The site on this DOT1 domain-containing protein from Sulfolobaceae posed a problem of mixed chemistry: leucines and isoleucines lay among lysines, a glutamate and exposed backbone. A binder had to cover the greasy surface while satisfying the polar groups around it. The starting 79-residue minibinder approached it mainly with its second helix.

Target sequence: MLVPFVPTPDEVAIEMLKCANAKKDDIVLDLGAGNARPLIIAKKQFNVKLAIGVEIDKRLCKEAYEDKSIEIICGDMLTMAPILLPKADILLSYLSTRTNELLEPYILNYGKKGLRVISHDFRYDHLTLYDTKRVKAMGILGETEHIIYCYKL

Starting binder: DELEEDIAELKELAEEAPSVKDDDEKLLKLLSEISELEFRIEERGGVKAEITRHDDGKFLEVRIFGDDGRIIIFAVIDN

Predicted complex (target, then binder):
Amino acid sequence: MLVPFVPTPDEVAIEMLKCANAKKDDIVLDLGAGNARPLIIAKKQFNVKLAIGVEIDKRLCKEAYEDKSIEIICGDMLTMAPILLPKADILLSYLSTRTNELLEPYILNYGKKGLRVISHDFRYDHLTLYDTKRVKAMGILGETEHIIYCYKL
Amino acid sequence: DELEEDIAELKELAEEAPSVKDDDEKLLKLLSEISELEFRIEERGGVKAEITRHDDGKFLEVRIFGDDGRIIIFAVIDN
């Protein structure tokens, strides 16, 4: 039995990148990238220097590889976090409470100073929050309200 | 064949990592390239690719296993 994948709506991804103040010199990382829609938006609409994601689901990876403007590592986010986090300017995430608990020590240990961490719907417990945004967007299941938490190391 | 060509390319990419380790953009693109190639190799079946993190993330080890379980390619990517 498969658990459904629910992607981040484009409107939410745009507001996440605005909250991060994404610019053309930034390296944007998405841990748990899914079909990589927020990374595509970062590259094509915000013109970031590099948009790179990690996704473990092979089917989502195959879909994401179709867009050659972004970089995708098909693998485990915790394995890759120590290598990727020191190089990132922005981290995007849409995960879960439990996954955020597992990932947060890696962010604190490996993230460089000034990293902007932008989370869709799910909080981190120990990062410094600088903004919270509420966004209404039309998704697969109709119009929903989404919360964006914006943190900085 | 295509598998042998892909394995040879993966070896070349993994060997390139030390020369680009100081350029974040180039290194990250190289890691992505390696991962996509590993995905294509694994999708064909009969081989398995593993990236293993060592020494608290200082090194990435890339191993490709053939149908007989033997290691075909071994590379170290310094972080």
């Amino acid at each position: 039995m498969l658990v459904p994948f629910v992607p981040t709506p484009d409107e939410v991804a745009i507001e996440m990148l605005k909250c991060a103040n994404a610019k053309k010199d930034d390296i944007v990382l998405d841990l748990g990238a899914g079909n990589a829609r927020p990374l595509i938006i970062a590259k094509k609409q915000f013109n970031v220097k590099l948009a790179i994601g990690v996704e473990i689901d092979k089917r989502l990876c195959k879909e994401a590889y179709e867009d050659k403007s972004i970089e995708i590592i098909c693998g485990d986010m915790l394995t890759m976090a120590p290598i990727l986090l020191p190089k990132a300017d922005i981290l995007l995430s849409y995960l879960s409470t439990r996954t955020n608990e597992l990932l947060e020590p890696y962010i604190l240990n490996y993230g460089k100073k000034g990293l902007r961490v932008i989370s869709h719907d799910f909080r981190y417990d120990h990062l410094t929050l600088y903004d919270t945004k509420r966004v209404k967007a039309m998704g697969i299941l109709g119009e929903t309200e989404h919360i964006i938490y914006c943190y900085k190391l | 064949d295509e598998l042998e060509e892909d394995i040879a390319e993966l070896k070349e990419l993994a060997e390139e990592a030390p020369s680009v380790k100081d350029d974040d953009e180039k290194l990250l693109k190289l890691l992505s390239e390696i991962s996509e190639l590993e995905f294509r190799i694994e999708e064909r079946g009969g081989v398995k690719a593993e990236i293993t993190r060592h020494d608290d993330g200082k090194f990435l080890e890339v191993r490709i296993f053939g149908d007989d379980g033997r290691i075909i390619i071994f590379a170290v990517i310094d972080n």

Every structure and binding outcome here came from computation, and none from measurement.

## Step 1: L28F, S32A, E36K

With L28F, S32A and E36K, all on helix 2, predicted binding moved sharply downward. L28 had rested against the target's I27, L50, I52 and K87, S32 had hydrogen-bonded to its E71 and I72 backbone, and E36 had paired with its K68. The variant could not be placed reliably, leaving the cause unresolved.

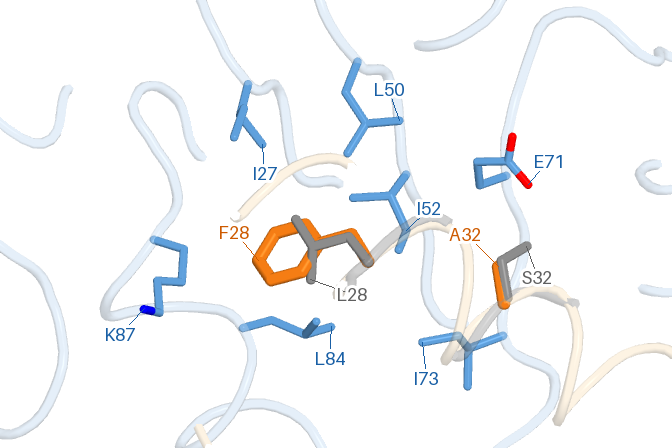
L28F and S32A near target L50, I52 and E71, with old side chains gray, new ones orange and target residues blue. Here and below, any dashes link polar atoms that lie close in one sampled model; the text goes by what most predictions agree on, which may be fewer bonds.

## Step 2: L27V, E36V, F39W

L27V, E36V and F39W were predicted to be very harmful. L27 had only grazed the target, but F39, further along helix 2, had nestled among target K58, C61, K62, Y65 and C74. No dependable arrangement emerged; tryptophan may have been too large, and valines favor helices poorly.

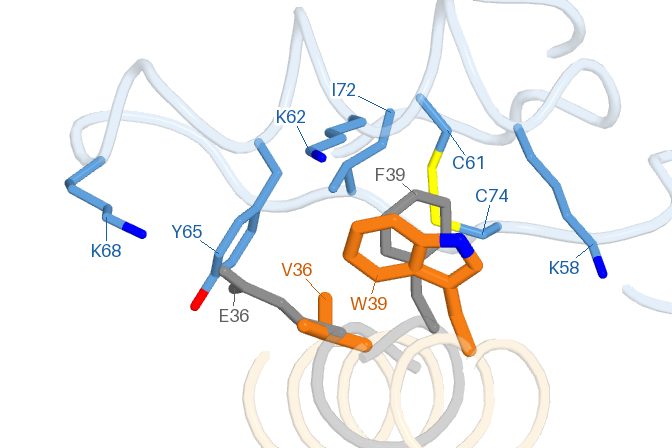
F39W and E36V near target C61, Y65 and K68.

## Step 3: S32G, E36K, R53G

Together, S32G, E36K and R53G left the modelled interaction about as strong. G32 gave up serine's hydrogen bonds, K36 kept target Y65 but lost the salt bridge, and G53, on strand 1, left target P82. A new hydrogen bond from binder loop residue D56 to target Y110 may have compensated.

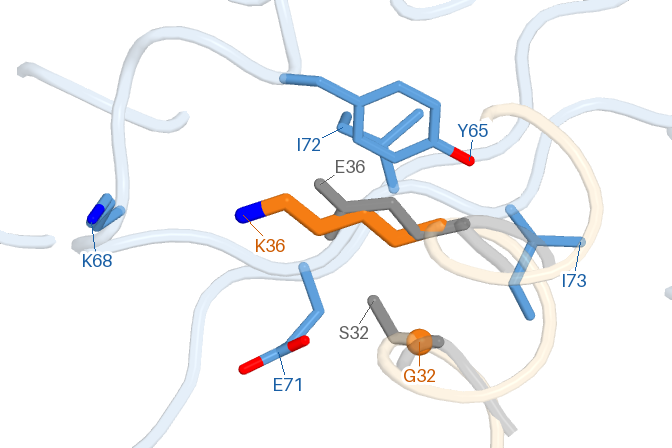
S32G and E36K near target Y65, K68 and E71.

## Step 4: E25S, S35Y, R53F

For E25S, S35Y and R53F, the prediction was a large decrease in binding. E25 had lain against target K49 and L50, and S35 had hydrogen-bonded to target Y65 and the C74 backbone. Tyrosine plausibly crowded that close approach, though no trustworthy complex was available to show it.

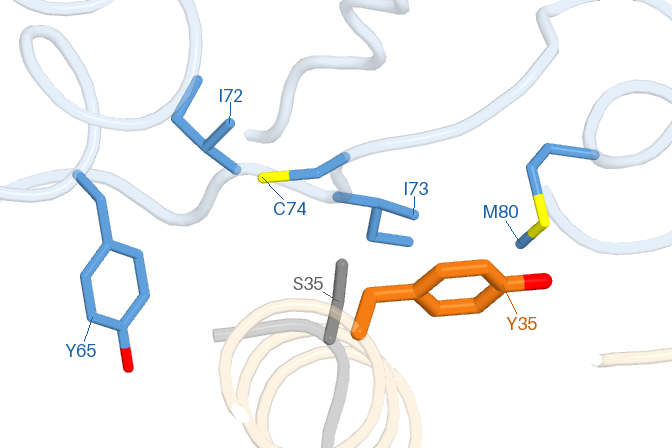
S35Y near target Y65, I73 and C74.

## Step 5: L27F, E36Q, N79Q

The L27F, E36Q, N79Q variant showed essentially unchanged predicted binding. F27 reached target I83 and K87, and the terminal Q79 hydrogen-bonded to the target's P82 backbone. Neutral Q36 lost the salt bridge, perhaps offsetting those gains. The starting design remained the current lead.

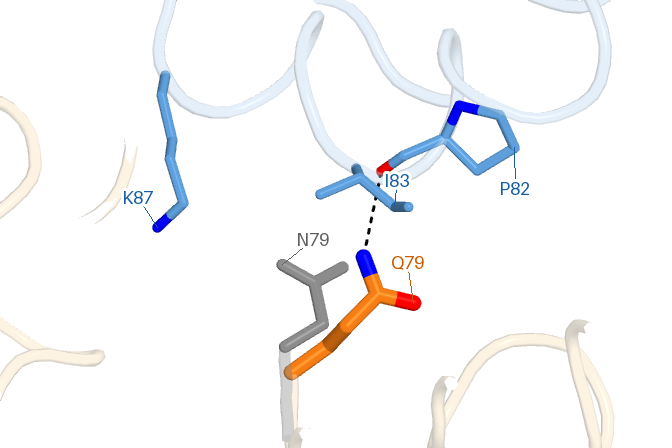
N79Q near target P82 and I83.

## Step 6: L28F, L31F, E36A, F39G

After L28F, L31F, E36A and F39G, modelled binding fell steeply, and the binder's position became uncertain. Glycine removed the ring at 39 and probably loosened helix 2, while F31 added bulk where leucine had just brushed target I73 and I83.

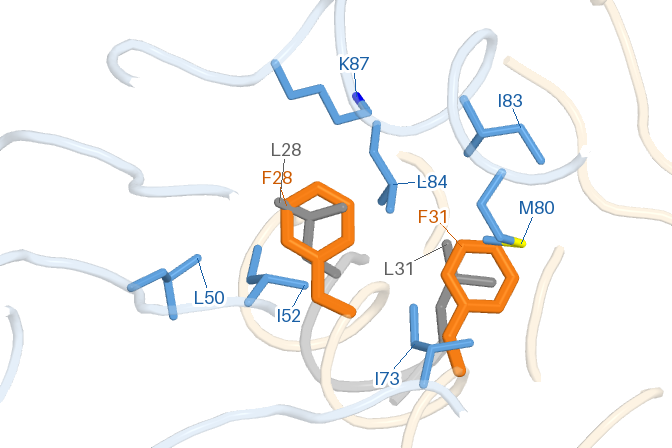
L28F and L31F near target I52, I73 and I83.

## Step 7: L28R, L31M, E36Q, F39Y

L28R, L31M, E36Q and F39Y did great harm to predicted binding. No reliable complex formed, but arginine at 28 would have brought charge into a hydrophobic patch beside target K87, and tyrosine at 39 added a hydroxyl needing room and a partner.

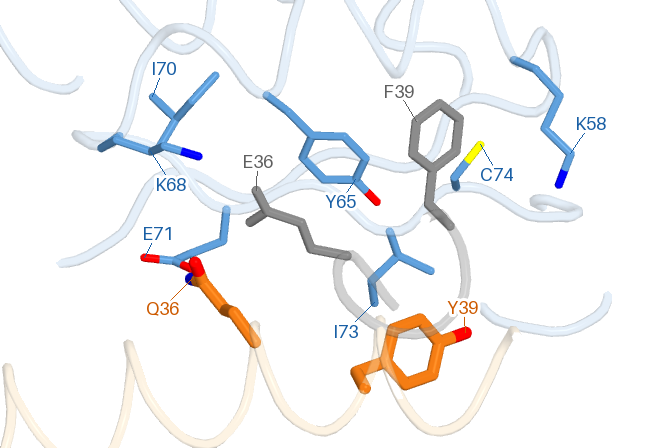
F39Y and E36Q, laid onto the earlier design's pose, near target K58, Y65 and K68.

## Step 8: L27E, S32F, E36I, L60M

L27E, S32F, E36I and L60M greatly weakened the computed interaction, leaving no credible placement. Hydrophobic residues replaced the polar partners of target E71 and K68, and methionine replaced the strand 2 leucine that had touched target I83. Crowding at 32 was one possible cause.

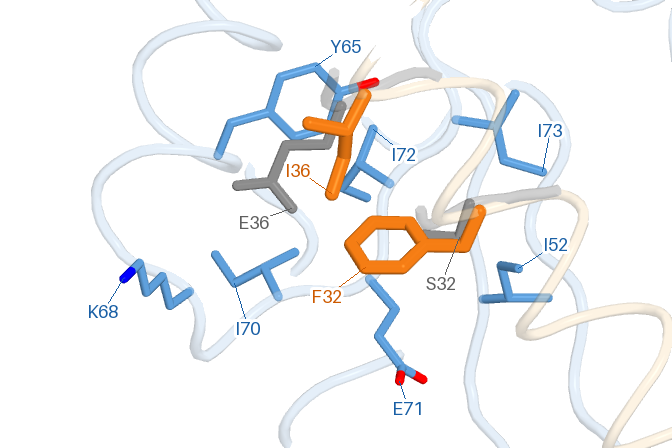
S32F and E36I near target Y65, K68 and E71.

## Step 9: L28F, S32A, R53G

The forecast for L28F, S32A and R53G was a large increase in binding, and this variant became the current lead. F28 kept leucine's partners and also reached target L84, apparently filling the hydrophobic patch better. A32 rested on target E71 without hydrogen bonds. G53 formed a backbone hydrogen bond to target T79, and binder D56 again found target Y110, although binder S35 lost its bond to target Y65.

Step 1 had shared L28F and S32A, so their value evidently depended on removing R53, keeping E36, or both.

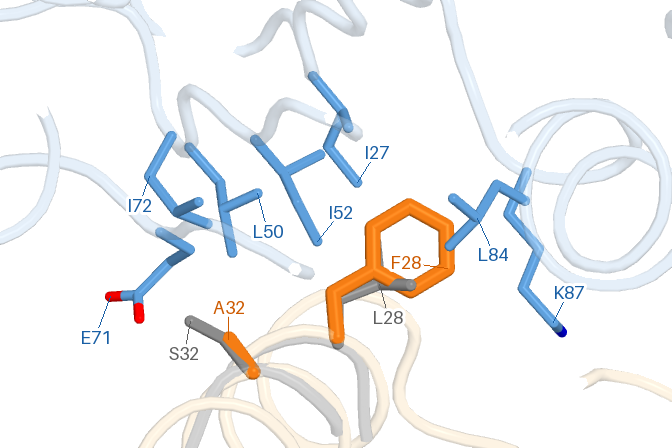
L28F and S32A near target I27, L50, I52, E71 and L84.

## Step 10: A14Q, K29R, L31I

The A14Q, K29R, L31I variant showed much lower predicted binding. Q14, on helix 1, lay outside the interface. R29 gained a salt bridge to target E71 but approached target K43, a like charge, and I31 packed on target I73. Binder E25 and L27 lost contacts with target L50 and K87, respectively, but the contacts hardly explained so large a drop.

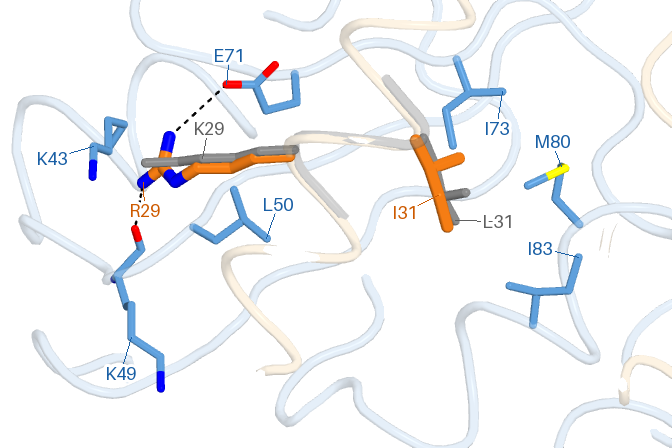
K29R and L31I near target K43, E71 and I73.

## Step 11: E36Y, I51S, G57V

With E36Y, I51S and G57V, predicted binding dropped far below the current lead's. Y36 kept target Y65 but could not form the salt bridge to K68. Strand residue 51 and loop residue 57 lost their light contacts, and binder F39 slipped off target C74, suggesting a poorer overall seating.

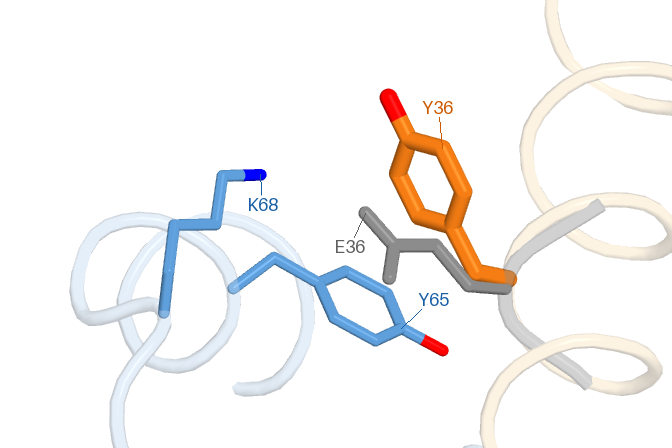
E36Y near target Y65 and K68.

## Step 12: L3F, S19A, D24P, K29R

L3F, S19A, D24P and K29R were beneficial to modelled binding, and all were carried forward in the current lead. F3 and A19, on helix 1, made no steady target contact. P24 gave up a salt bridge to target K87 but still lay against it; proline often suits the start of a helix. R29 paired with target E71 despite nearby K43, and binder I51 settled onto target I73. Since K29R had also appeared in step 10, it could not be credited alone.

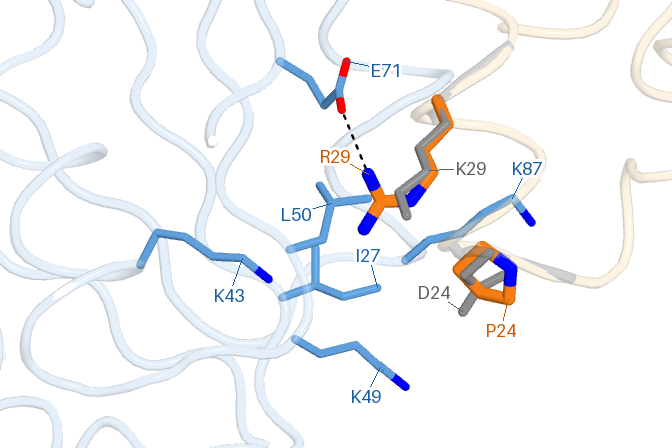
K29R and D24P near target K43, E71 and K87.

## Step 13: L31F, S35M, F39Y, G53Q

L31F, S35M, F39Y and G53Q severely weakened the predicted interaction, and the complex became uncertain. Every change added bulk, including at S35 and G53, which had hydrogen-bonded to target C74 and T79. Those close approaches probably left little room.

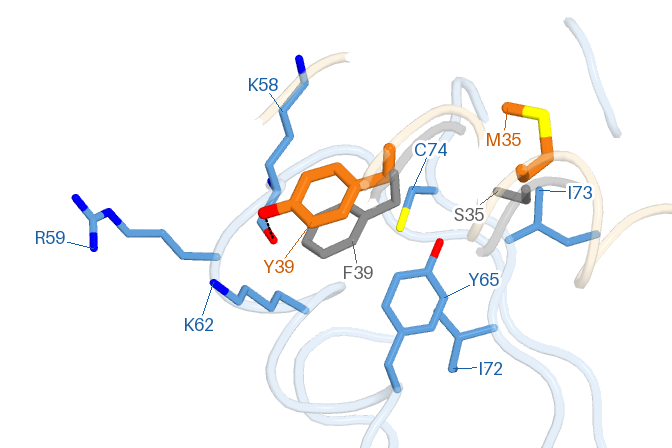
F39Y and S35M near target K62, Y65 and C74.

## Step 14: E43I, A49S, I51T, G57L

For E43I, A49S, I51T and G57L, the computed result was a large loss of binding. I43, on helix 2, forfeited the salt bridge to target K62. Strand 1 lost its hydrogen bonds to target K58 and T79 and its packing on I73, and binder D56 lost its bond to target Y110. That flank seemed to have lifted away.

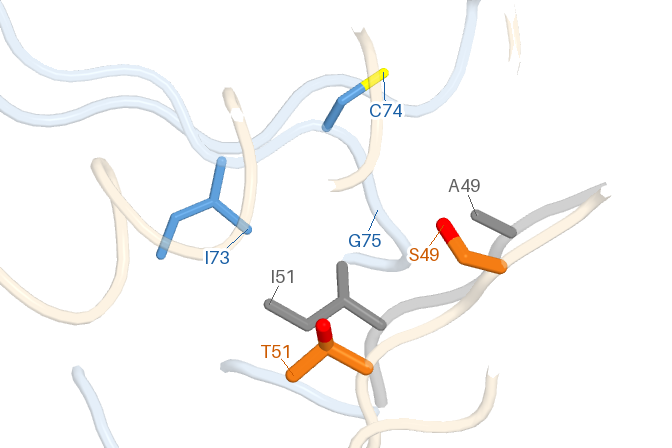
I51T and A49S near target I73, C74 and G75.

## Step 15: E25Q, A32I, E43W, D56V

The E25Q, A32I, E43W, D56V variant showed greatly reduced predicted binding. Q25 lost target L50, while I32 reached target I52. W43 and V56 still touched target K62 and Y110, but without the salt bridge or hydrogen bond. Binder A49 and G53 also lost their backbone bonds, so added hydrophobic contact apparently failed to replace polar pairing.

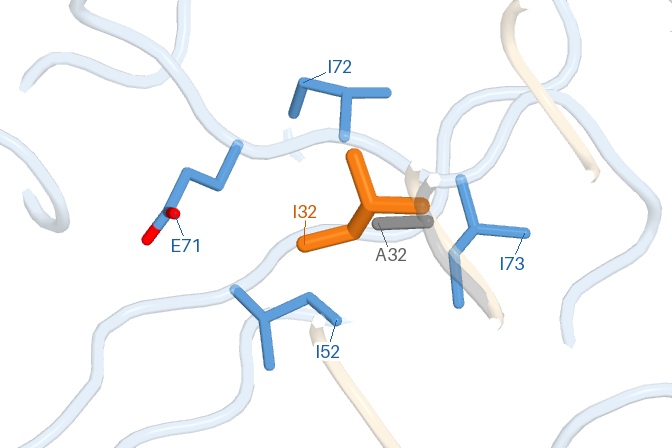
A32I near target I52 and E71.

## Step 16: E25K, L31F, F39W, L60Q

After E25K, L31F, F39W and L60Q, modelled binding declined sharply, with no convincing placement. K25 put positive charge beside target K49, and Q60 put an amide where leucine had covered target M80 and I83. These mismatches, or the larger rings at 31 and 39, could have been responsible.

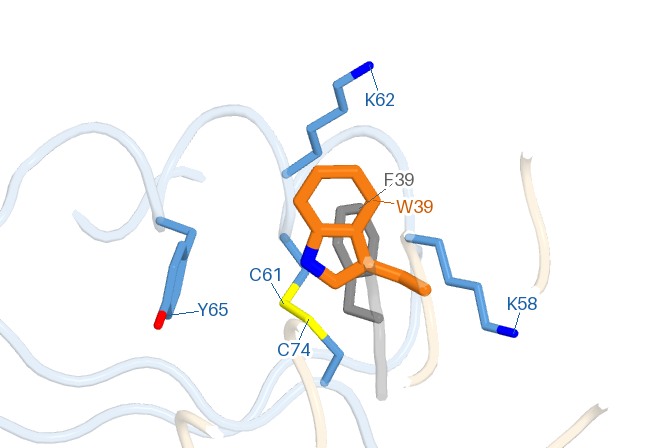
F39W near target K58, C61, K62, Y65 and C74.

## Step 17: E25D, A32F, I51M, F59I

E25D, A32F, I51M and F59I were strongly detrimental to predicted binding. F32 spread onto target Y65 and I72, M51 traded target I73 for M80, and I59, on strand 2, remained marginal. Binder D25 and R29 both lost target L50, suggesting that the ring at 32 had displaced the helix.

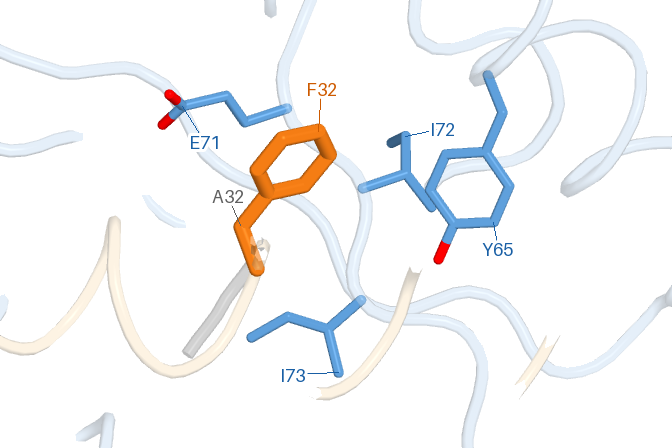
A32F near target Y65, E71 and I72.

## Step 18: P24N, L27F, A32G, F39L

P24N, L27F, A32G and F39L weakened the predicted interaction. N24 hydrogen-bonded to target K87 and F27 reached target I83, but G32 kept only glancing contacts. L39 lost target C61 and C74, suggesting that leucine underfilled the space phenylalanine had occupied.

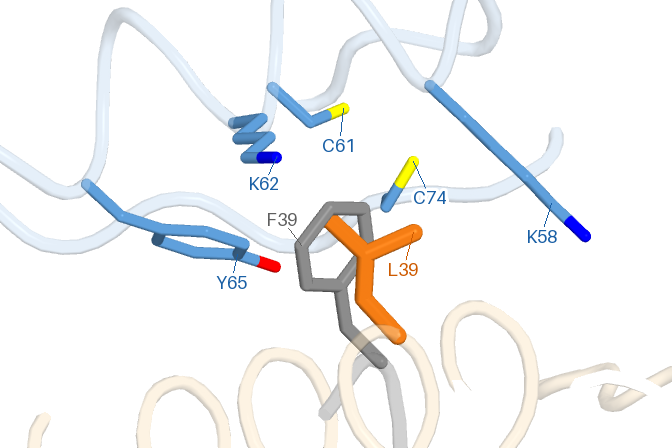
F39L near target K58, C61, Y65 and C74.

## What the predictions favored

The best design came from step 12 and carried L3F, S19A, D24P, L28F, K29R, S32A and R53G. Its interface was confidently modelled, and its predicted binding far exceeded that of the start.

Final binder: DEFEEDIAELKELAEEAPAVKDDPEKLFRLLAEISELEFRIEERGGVKAEITGHDDGKFLEVRIFGDDGRIIIFAVIDN

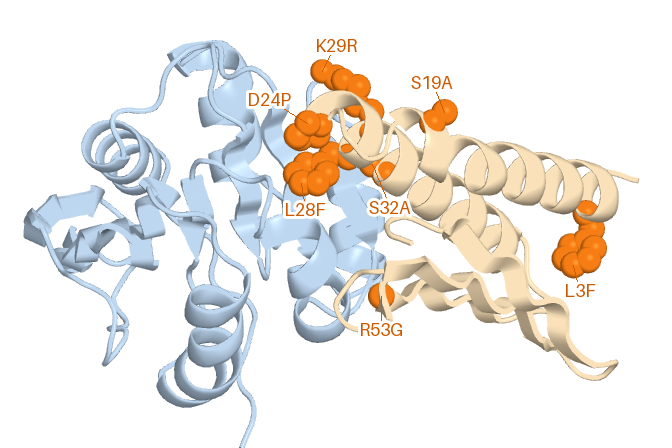
The final complex, with target pale blue, binder pale orange and side chains differing from the start as orange spheres.

Because changes came in groups, each preference remained an inference. The predictions favored two phenylalanine anchors on the binder: F28 in the target's I27, L50, I52 and L84 patch, and F39 against its C61, Y65 and C74. Between them, small residues, A32 and S35, suited the close approach to the target's strand. Charged partners lined the edges, with binder R29 meeting target E71, and E36, E42 and E43 meeting target K68, K58 and K62, although the E36 bridge could be lost without net cost in some combinations. On the flank, the predictions favored hydrophobic I51 and L60, backbone hydrogen bonds from A49 and G53, and D56 facing target Y110.

They disfavored designs with bulky residues at binder positions 32 or 35, charge at 28, or replacements for E25, L31, F39 or I51.